A binder for the conjugative transposon protein TraO faces a site built mostly from β-strands, where hydrophobic valines and leucines lie beside charged side chains. The chemical problem is to cover the nonpolar surface without stranding polar groups away from water or a hydrogen-bonding partner.

Target sequence: MKKYLFVAVALLALVGQANAQRYLPGMRGVELRGGFVDGVQKPVNYYLGVGLSTYTKNGNRWVFGAEYLNKQYEYKDLQIPKAQFTAEGGYYLKVLSDASKTFFLSLGGSALAGYETSRWGDKLLPDGATLRNKDSFIYGGAVTLELETYLSDKVVLLLNARERAVWGSSIGHFHLTFGAGIKFIIN

Starting binder, a 69-residue helical minibinder: SPRLRRRLAGHVEEARRLIEAGGLPPAHVAFHTGVPMVIEAAPARDDDGDPDAIPLLIEATREVLRLAQ

The predicted pose of the binder on its target:
Amino acid sequence: MKKYLFVAVALLALVGQANAQRYLPGMRGVELRGGFVDGVQKPVNYYLGVGLSTYTKNGNRWVFGAEYLNKQYEYKDLQIPKAQFTAEGGYYLKVLSDASKTFFLSLGGSALAGYETSRWGDKLLPDGATLRNKDSFIYGGAVTLELETYLSDKVVLLLNARERAVWGSSIGHFHLTFGAGIKFIIN
Amino acid sequence: SPRLRRRLAGHVEEARRLIEAGGLPPAHVAFHTGVPMVIEAAPARDDDGDPDAIPLLIEATREVLRLAQ
Repeated sequence: MKKYLFVAVALLALVGQANAQRYLPGMRGVELRGGFVDGVQKPVNYYLGVGLSTYTKNGNRWVFGAEYLNKQYEYKDLQIPKAQFTAEGGYYLKVLSDASKTFFLSLGGSALAGYETSRWGDKLLPDGATLRNKDSFIYGGAVTLELETYLSDKVVLLLNARERAVWGSSIGHFHLTFGAGIKFIIN
Repeated sequence: SPRLRRRLAGHVEEARRLIEAGGLPPAHVAFHTGVPMVIEAAPARDDDGDPDAIPLLIEATREVLRLAQ
């Protein structure tokens, strides 16, 4: 019998005594996330987010959260800041892990809904036209690859890459984000 | 696993074709081909996991990222 299999069986036998095991069904975590949108650019396009994870069986988890995304759009030598506020609900599958249960790679799918706005108000162009601030409903989905690294049984470092597909947006349908975060296991 | 190696090699070739054809930023091609590679490696998380799955996935990912340079 392989050494890792024997160790795994022994750990399962101790589950009732070990409150320190990771990704157990019913565990919950609070996440803070942030990163870059469509690469590192000037000015920096970024996102910030918060979320709640609830683990289910096999290390899978539900994730619900909110995300703020800010992207500058250039129009005729003007920079127009666009903000997206989205709510997320999704399910993440643990697809790979190492034998020491320190690193967990997950693939998640999420639905997104929210709105997009611009803080750049009405501005008269030289020809008399006006750029107007428009709020619009946006909706779509995302696919996320996320690496969890347990720094302790309660503190988890996150690295992620996410492709967002969002309709109703004035800054394009697809945005690739790369980010990092921290998750605190609360139970 | 020769089967997993063949499948991952196929995804690397698809990434090469997409990058050479143009039309998408290379990082987007890398992400789009990387998702199927992770899905194909997913059986490694089962009880009978393939001990080569993580090394092969890392190797394939490095090659796609090299092509995306």

All structures and binding outcomes described here were computed, not measured. Each variant was made from the baseline, meaning the best design up to that point, and every change refers to the binder.

## Variant 1: Ala27→Ile + Phe31→Leu + Ala41→Ser

All three positions lay in the binder's second helix. Phe31 rested against target Val143, Leu145, Ala161, Arg162, Glu163 and Leu176, while Ala27 grazed target Leu176 and Ala41 met target Leu96. The variant ranked worse and could not be placed reliably on the target. Leucine may have covered the patch less fully than the aromatic ring, although the changes were not separated.

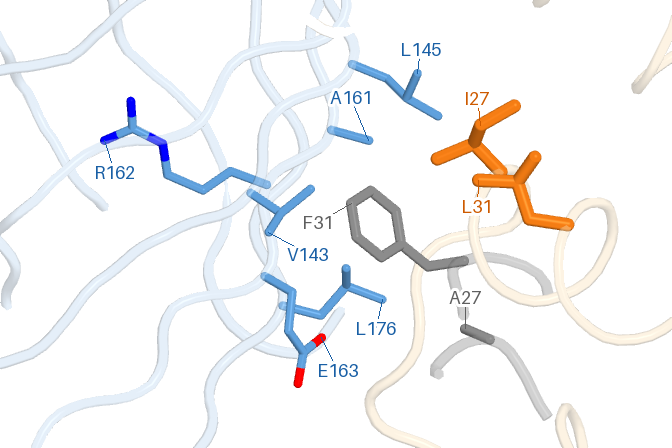
Phe31→Leu and Ala27→Ile are overlaid on the baseline pose, with old side chains gray, new ones orange, and target residues, including Val143, Leu145 and Leu176, blue. These views use one predicted model apiece and draw its polar contacts as dashes; a bond that most other predictions lack is treated as absent in the text.

## Variant 2: Ala27→Ile + Phe31→Tyr + Arg45→Glu

Here the Phe31 ring gained a hydroxyl, Ala27 was again enlarged, and Arg45, which brushed target Val95, had its charge reversed. The combination was predicted to bind more weakly. No dependable pose emerged. Burying a hydroxyl among nonpolar side chains could be costly, but either accompanying change might also have contributed.

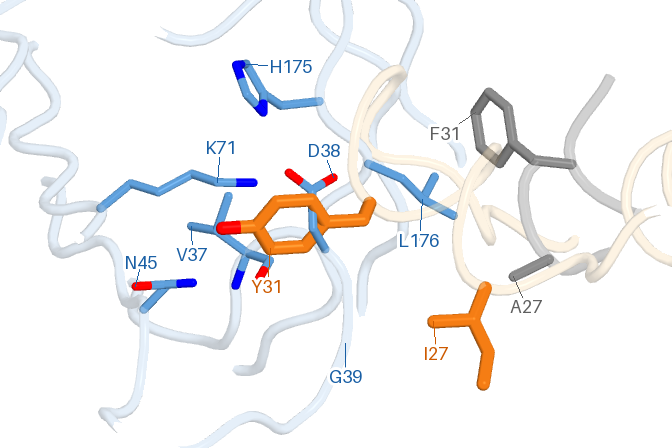
Phe31→Tyr and Ala27→Ile are overlaid on the baseline pose, with target residues including Asp38, His175 and Leu176.

## Variant 3: His28→Gln + Phe31→Tyr + Ala41→Gly

Tyrosine at position 31 was now combined with changes to His28, which hydrogen-bonded to target Glu163 and touched target Leu176, and to Ala41, beside target Leu96. Together they were expected to hurt, and the binder's placement was uncertain. Tyrosine was again a suspect, though glycine tends to destabilize helices and glutamine might not have reproduced the histidine's contacts.

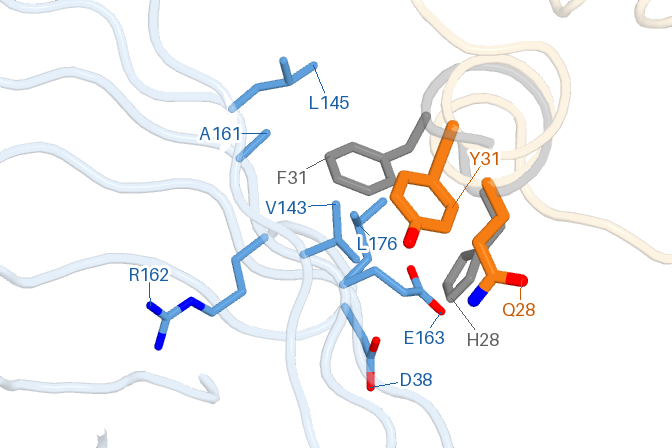
Phe31→Tyr and His28→Gln are overlaid on the baseline pose, with target residues including Leu145, Glu163 and Leu176.

## Variant 4: Ala27→Ser

Ala27, in marginal contact with target Leu176, was next changed alone. The ranking was essentially unchanged, so the starting design remained the baseline. Ser27 lay against target Phe178, suggesting that this peripheral position could accept a small polar side chain without profiting from it.

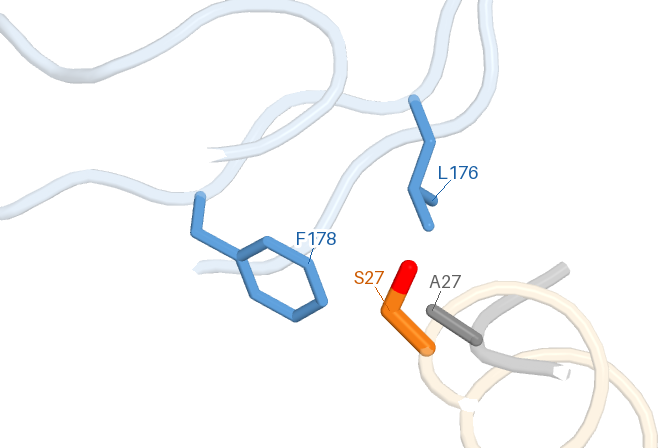
Ala27→Ser is shown with target Leu176 and Phe178.

## Variant 5: Pro43→Leu

Pro43 sat within the second helix and had no persistent contact with the target. Its replacement was predicted to bind far more tightly, and this variant became the baseline.

Leu43 made no lasting contact either, but its neighbors did. Binder Ala42 and Arg45 now reached target Leu96, and Arg45 hydrogen-bonded to the backbone of target Ser97. Proline lacks the amide hydrogen needed for a helical hydrogen bond, so removing it probably let this stretch form a more regular helix and settle against the strand.

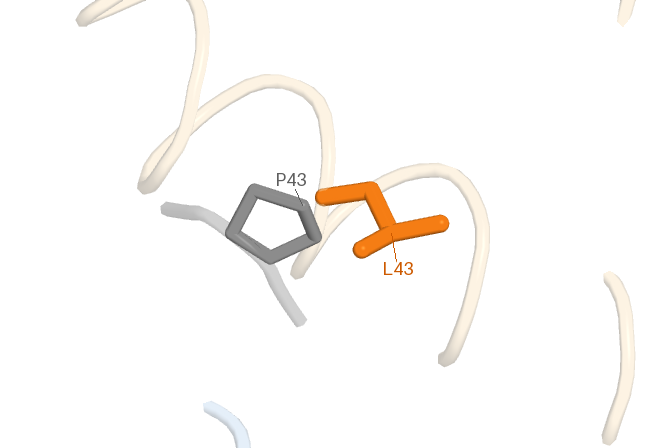
Pro43→Leu is shown, with no target residue near enough to draw.

## Variant 6: Asp46→Arg

Asp46, farther along the same helix, had no regular partner on the target. The charge reversal ranked better and was carried forward. Arg46 also lacked a regular partner, so contacts did not explain the gain. Arginine's greater helix propensity is one possible reason.

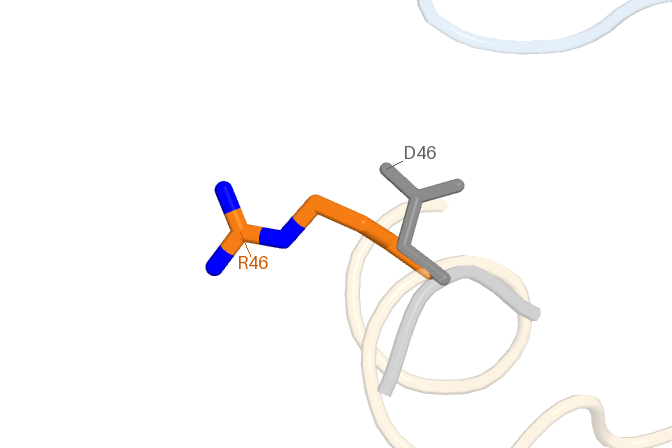
Asp46→Arg is shown, with no target residue within drawing range.

## Variant 7: Ala27→Tyr + Val35→Tyr + Val38→Trp

Three small side chains became large aromatics. Ala27 had skimmed target Leu176 and Phe178, Val35 had lain against target Leu107 and Leu145, and Val38 against target Leu105 and Leu145. The variant ranked far worse, and no reliable complex was obtained. The valines probably fitted closely already, so that larger rings held the helix off the sheet, but no single change could be blamed.

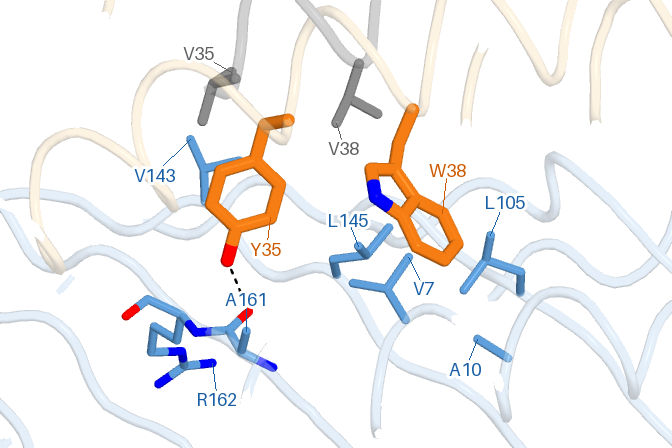
Val35→Tyr and Val38→Trp are shown with target residues including Leu105, Val143 and Leu145.

## Variant 8: Gly34→Ile + Pro36→Leu + Ala42→Ser

Within the second helix, Gly34 lightly touched target Leu145, Pro36 had no consistent contact, and Ala42 sat against target Val95 and Leu96. These changes were expected to help, and all three entered the baseline.

Ser42 kept the alanine's packing and added a hydrogen bond to the backbone of target Val95. Ile34 still only grazed target Leu145, Leu36 found no consistent partner, and binder His32 lost its hydrogen bond and packing with target Glu163. The gain could have come from the new hydrogen bond, from a steadier helix without that glycine and proline, or from both.

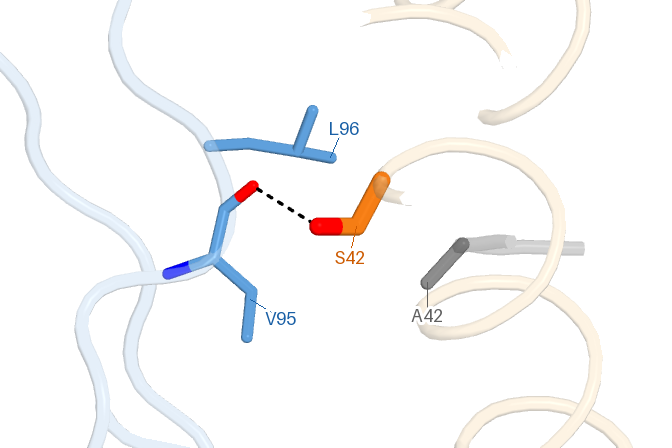
Ala42→Ser is shown with target Val95 and Leu96.

## Variant 9: Arg62→Leu

Arg62 belonged to the third helix and did not engage the target steadily. Predicted binding stayed about the same, and the change was not kept. Leu62 formed no stable contact, while binder Val35 lost touch with target Leu145. The added hydrophobic side chain apparently had little to cover.

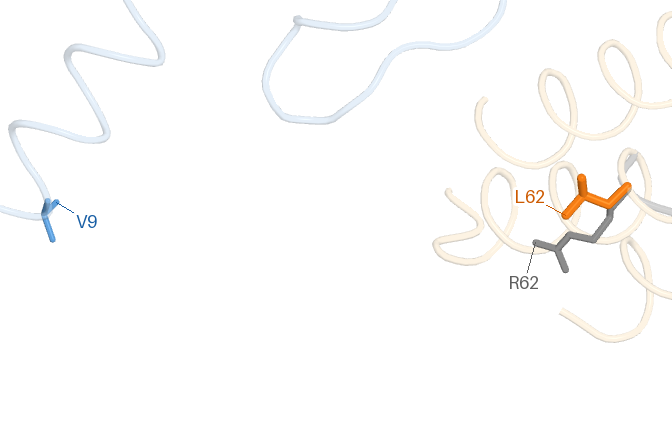
Arg62→Leu is shown with target Val9.

## Variant 10: Ala41→Arg

Ala41, in the second helix, by now made only glancing contact with target Leu96. With arginine there, the design was predicted to bind far more weakly. There was no trustworthy pose from which to read new contacts, but a long, charged side chain may have lacked room or solvation beside that leucine. A light contact need not mean that a position is free to vary.

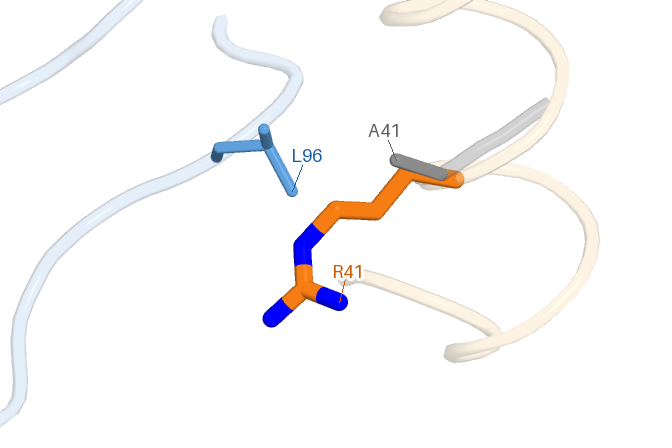
Ala41→Arg is shown with target Leu96.

## Variant 11: Phe31→Leu

Phe31 still occupied the target patch around Val143, Leu145, Ala161 and Leu176, and leucine was now tested there alone. It ranked far worse, leaving the binder without a well-defined pose. Hydrophobicity alone was evidently insufficient, and the broad, flat ring probably mattered. This change might also have accounted for the result of variant 1.

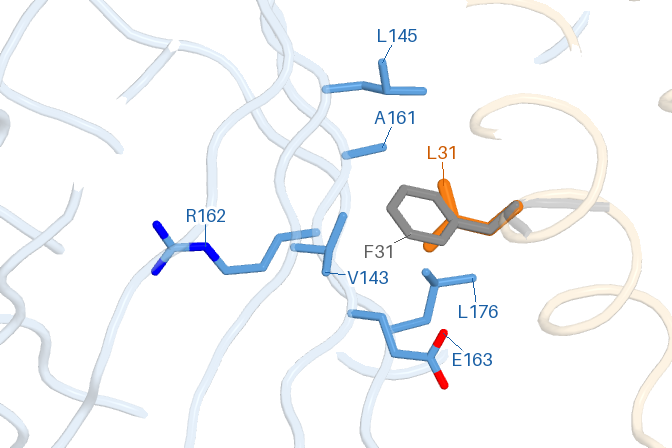
Phe31→Leu is overlaid on the baseline pose, with target Val143, Leu145, Ala161, Arg162, Glu163 and Leu176.

## Variant 12: Phe31→Asp

The same ring, which also touched target Arg162 and Glu163, was exchanged for a short carboxylate. The change was expected to hurt greatly, and the complex could not be modelled with confidence. Like leucine, aspartate gave up the ring's surface, and it would probably also have placed a negative charge beside nonpolar residues and target Glu163.

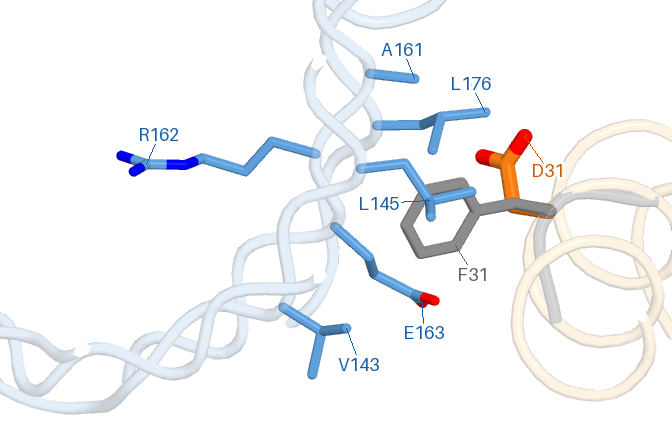
Phe31→Asp is overlaid on the baseline pose, with target residues including Leu145, Arg162 and Glu163.

## Variant 13: His28→Ser + Ser42→Ala + Leu65→Ile

In the baseline, His28 hydrogen-bonded to target Glu163 and leaned on target Phe174 and His175. Ser42 bonded to the backbone of target Val95, while Leu65, in the third helix, had no sustained contact. This variant ranked worse.

Ser28 kept the hydrogen bond but lost the ring's packing, whereas Ala42 kept its packing but lost the hydrogen bond. Binder Val35 also parted from target Leu145. In return, Ile65 touched target Leu5 and Val9, and binder His32 regained its bond and packing with target Glu163. The losses presumably outweighed the gains, though their separate costs were unknown.

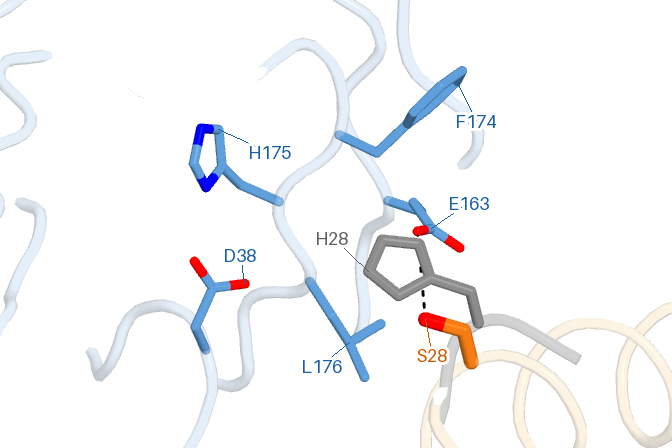
His28→Ser is shown with target residues including Glu163, Phe174 and His175.

## Variant 14: Arg45→Gln

Arg45 supplied the hydrogen bond to the backbone of target Ser97. Glutamine ranked about level with it, so arginine stayed. Gln45 lacked that bond but rested against target Leu96, and one modest interaction may have compensated for the other.

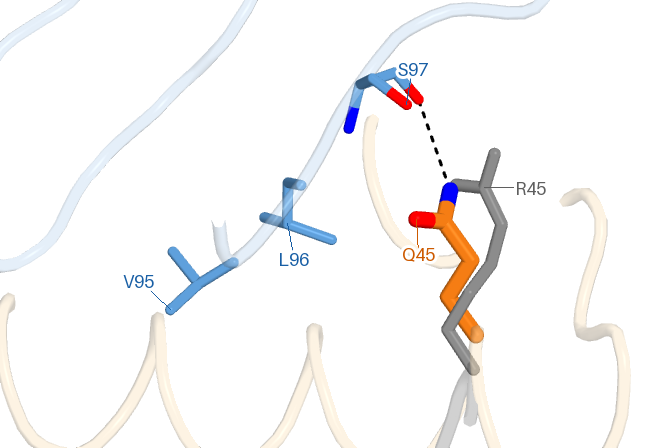
Arg45→Gln is shown with target Val95, Leu96 and Ser97.

## Variant 15: Pro25→Asp

Pro25 lay in the loop leading into the second helix, without a persistent target contact. The variant was predicted to bind much more weakly. Asp25 made no such contact either, but the binder shifted on the target and its Ser42 lost the packing against target Leu96. Unlike the prolines within the helix, this one may have held a loop conformation that positioned the binding face, although the added charge could also have mattered.

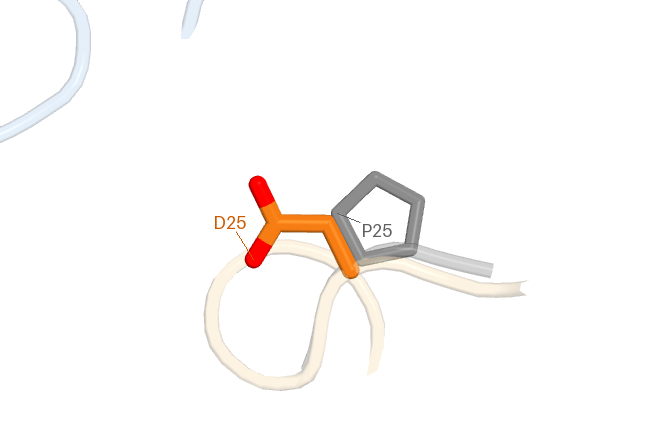
Pro25→Asp is shown, with no target residue close enough to appear.

## What the predictions favor

The best design was variant 8, which carried Gly34→Ile + Pro36→Leu + Ala42→Ser + Pro43→Leu + Asp46→Arg. It ranked far better than the start, and its interface was modelled with confidence.

Final sequence: SPRLRRRLAGHVEEARRLIEAGGLPPAHVAFHTIVLMVIEASLARRDDGDPDAIPLLIEATREVLRLAQ

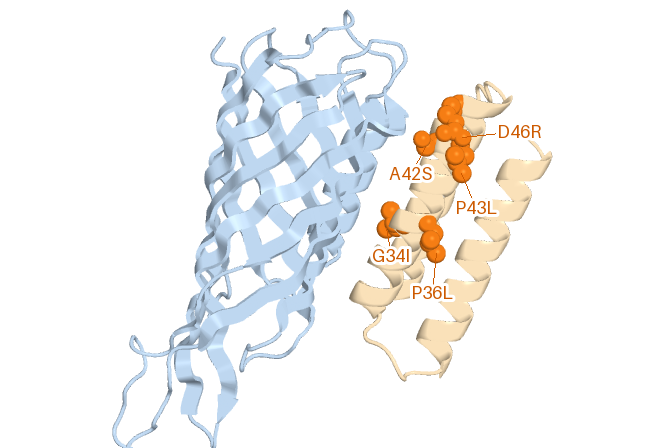
The final complex is shown with the target pale blue, the binder pale orange, and side chains that differ from the start as orange spheres.

For this target, the predictions favor a regular helix laid against the strands, with phenylalanine at binder position 31 covering the patch around target Val143, Leu145 and Leu176. Binder Val35, Val38 and Ile39 extend that face with aliphatic side chains over target Val95, Leu105, Leu107 and Leu145, although none was varied alone.

On either side, the favored residues both pack and hydrogen-bond: binder His28 at target Glu163, Phe174 and His175, and binder Ser42 at target Val95 and Leu96. The evidence for both came from combined changes. Binder position 45 accepts arginine or glutamine, and leucine at 43 and arginine at 46 are favored despite making no lasting contact.

In the binder, the predictions argue against proline at 43, leucine or aspartate at 31, arginine at 41, and aspartate in place of the loop proline at 25. They also disfavor large aromatics introduced together at 27, 35 and 38 and, less certainly, tyrosine at 31.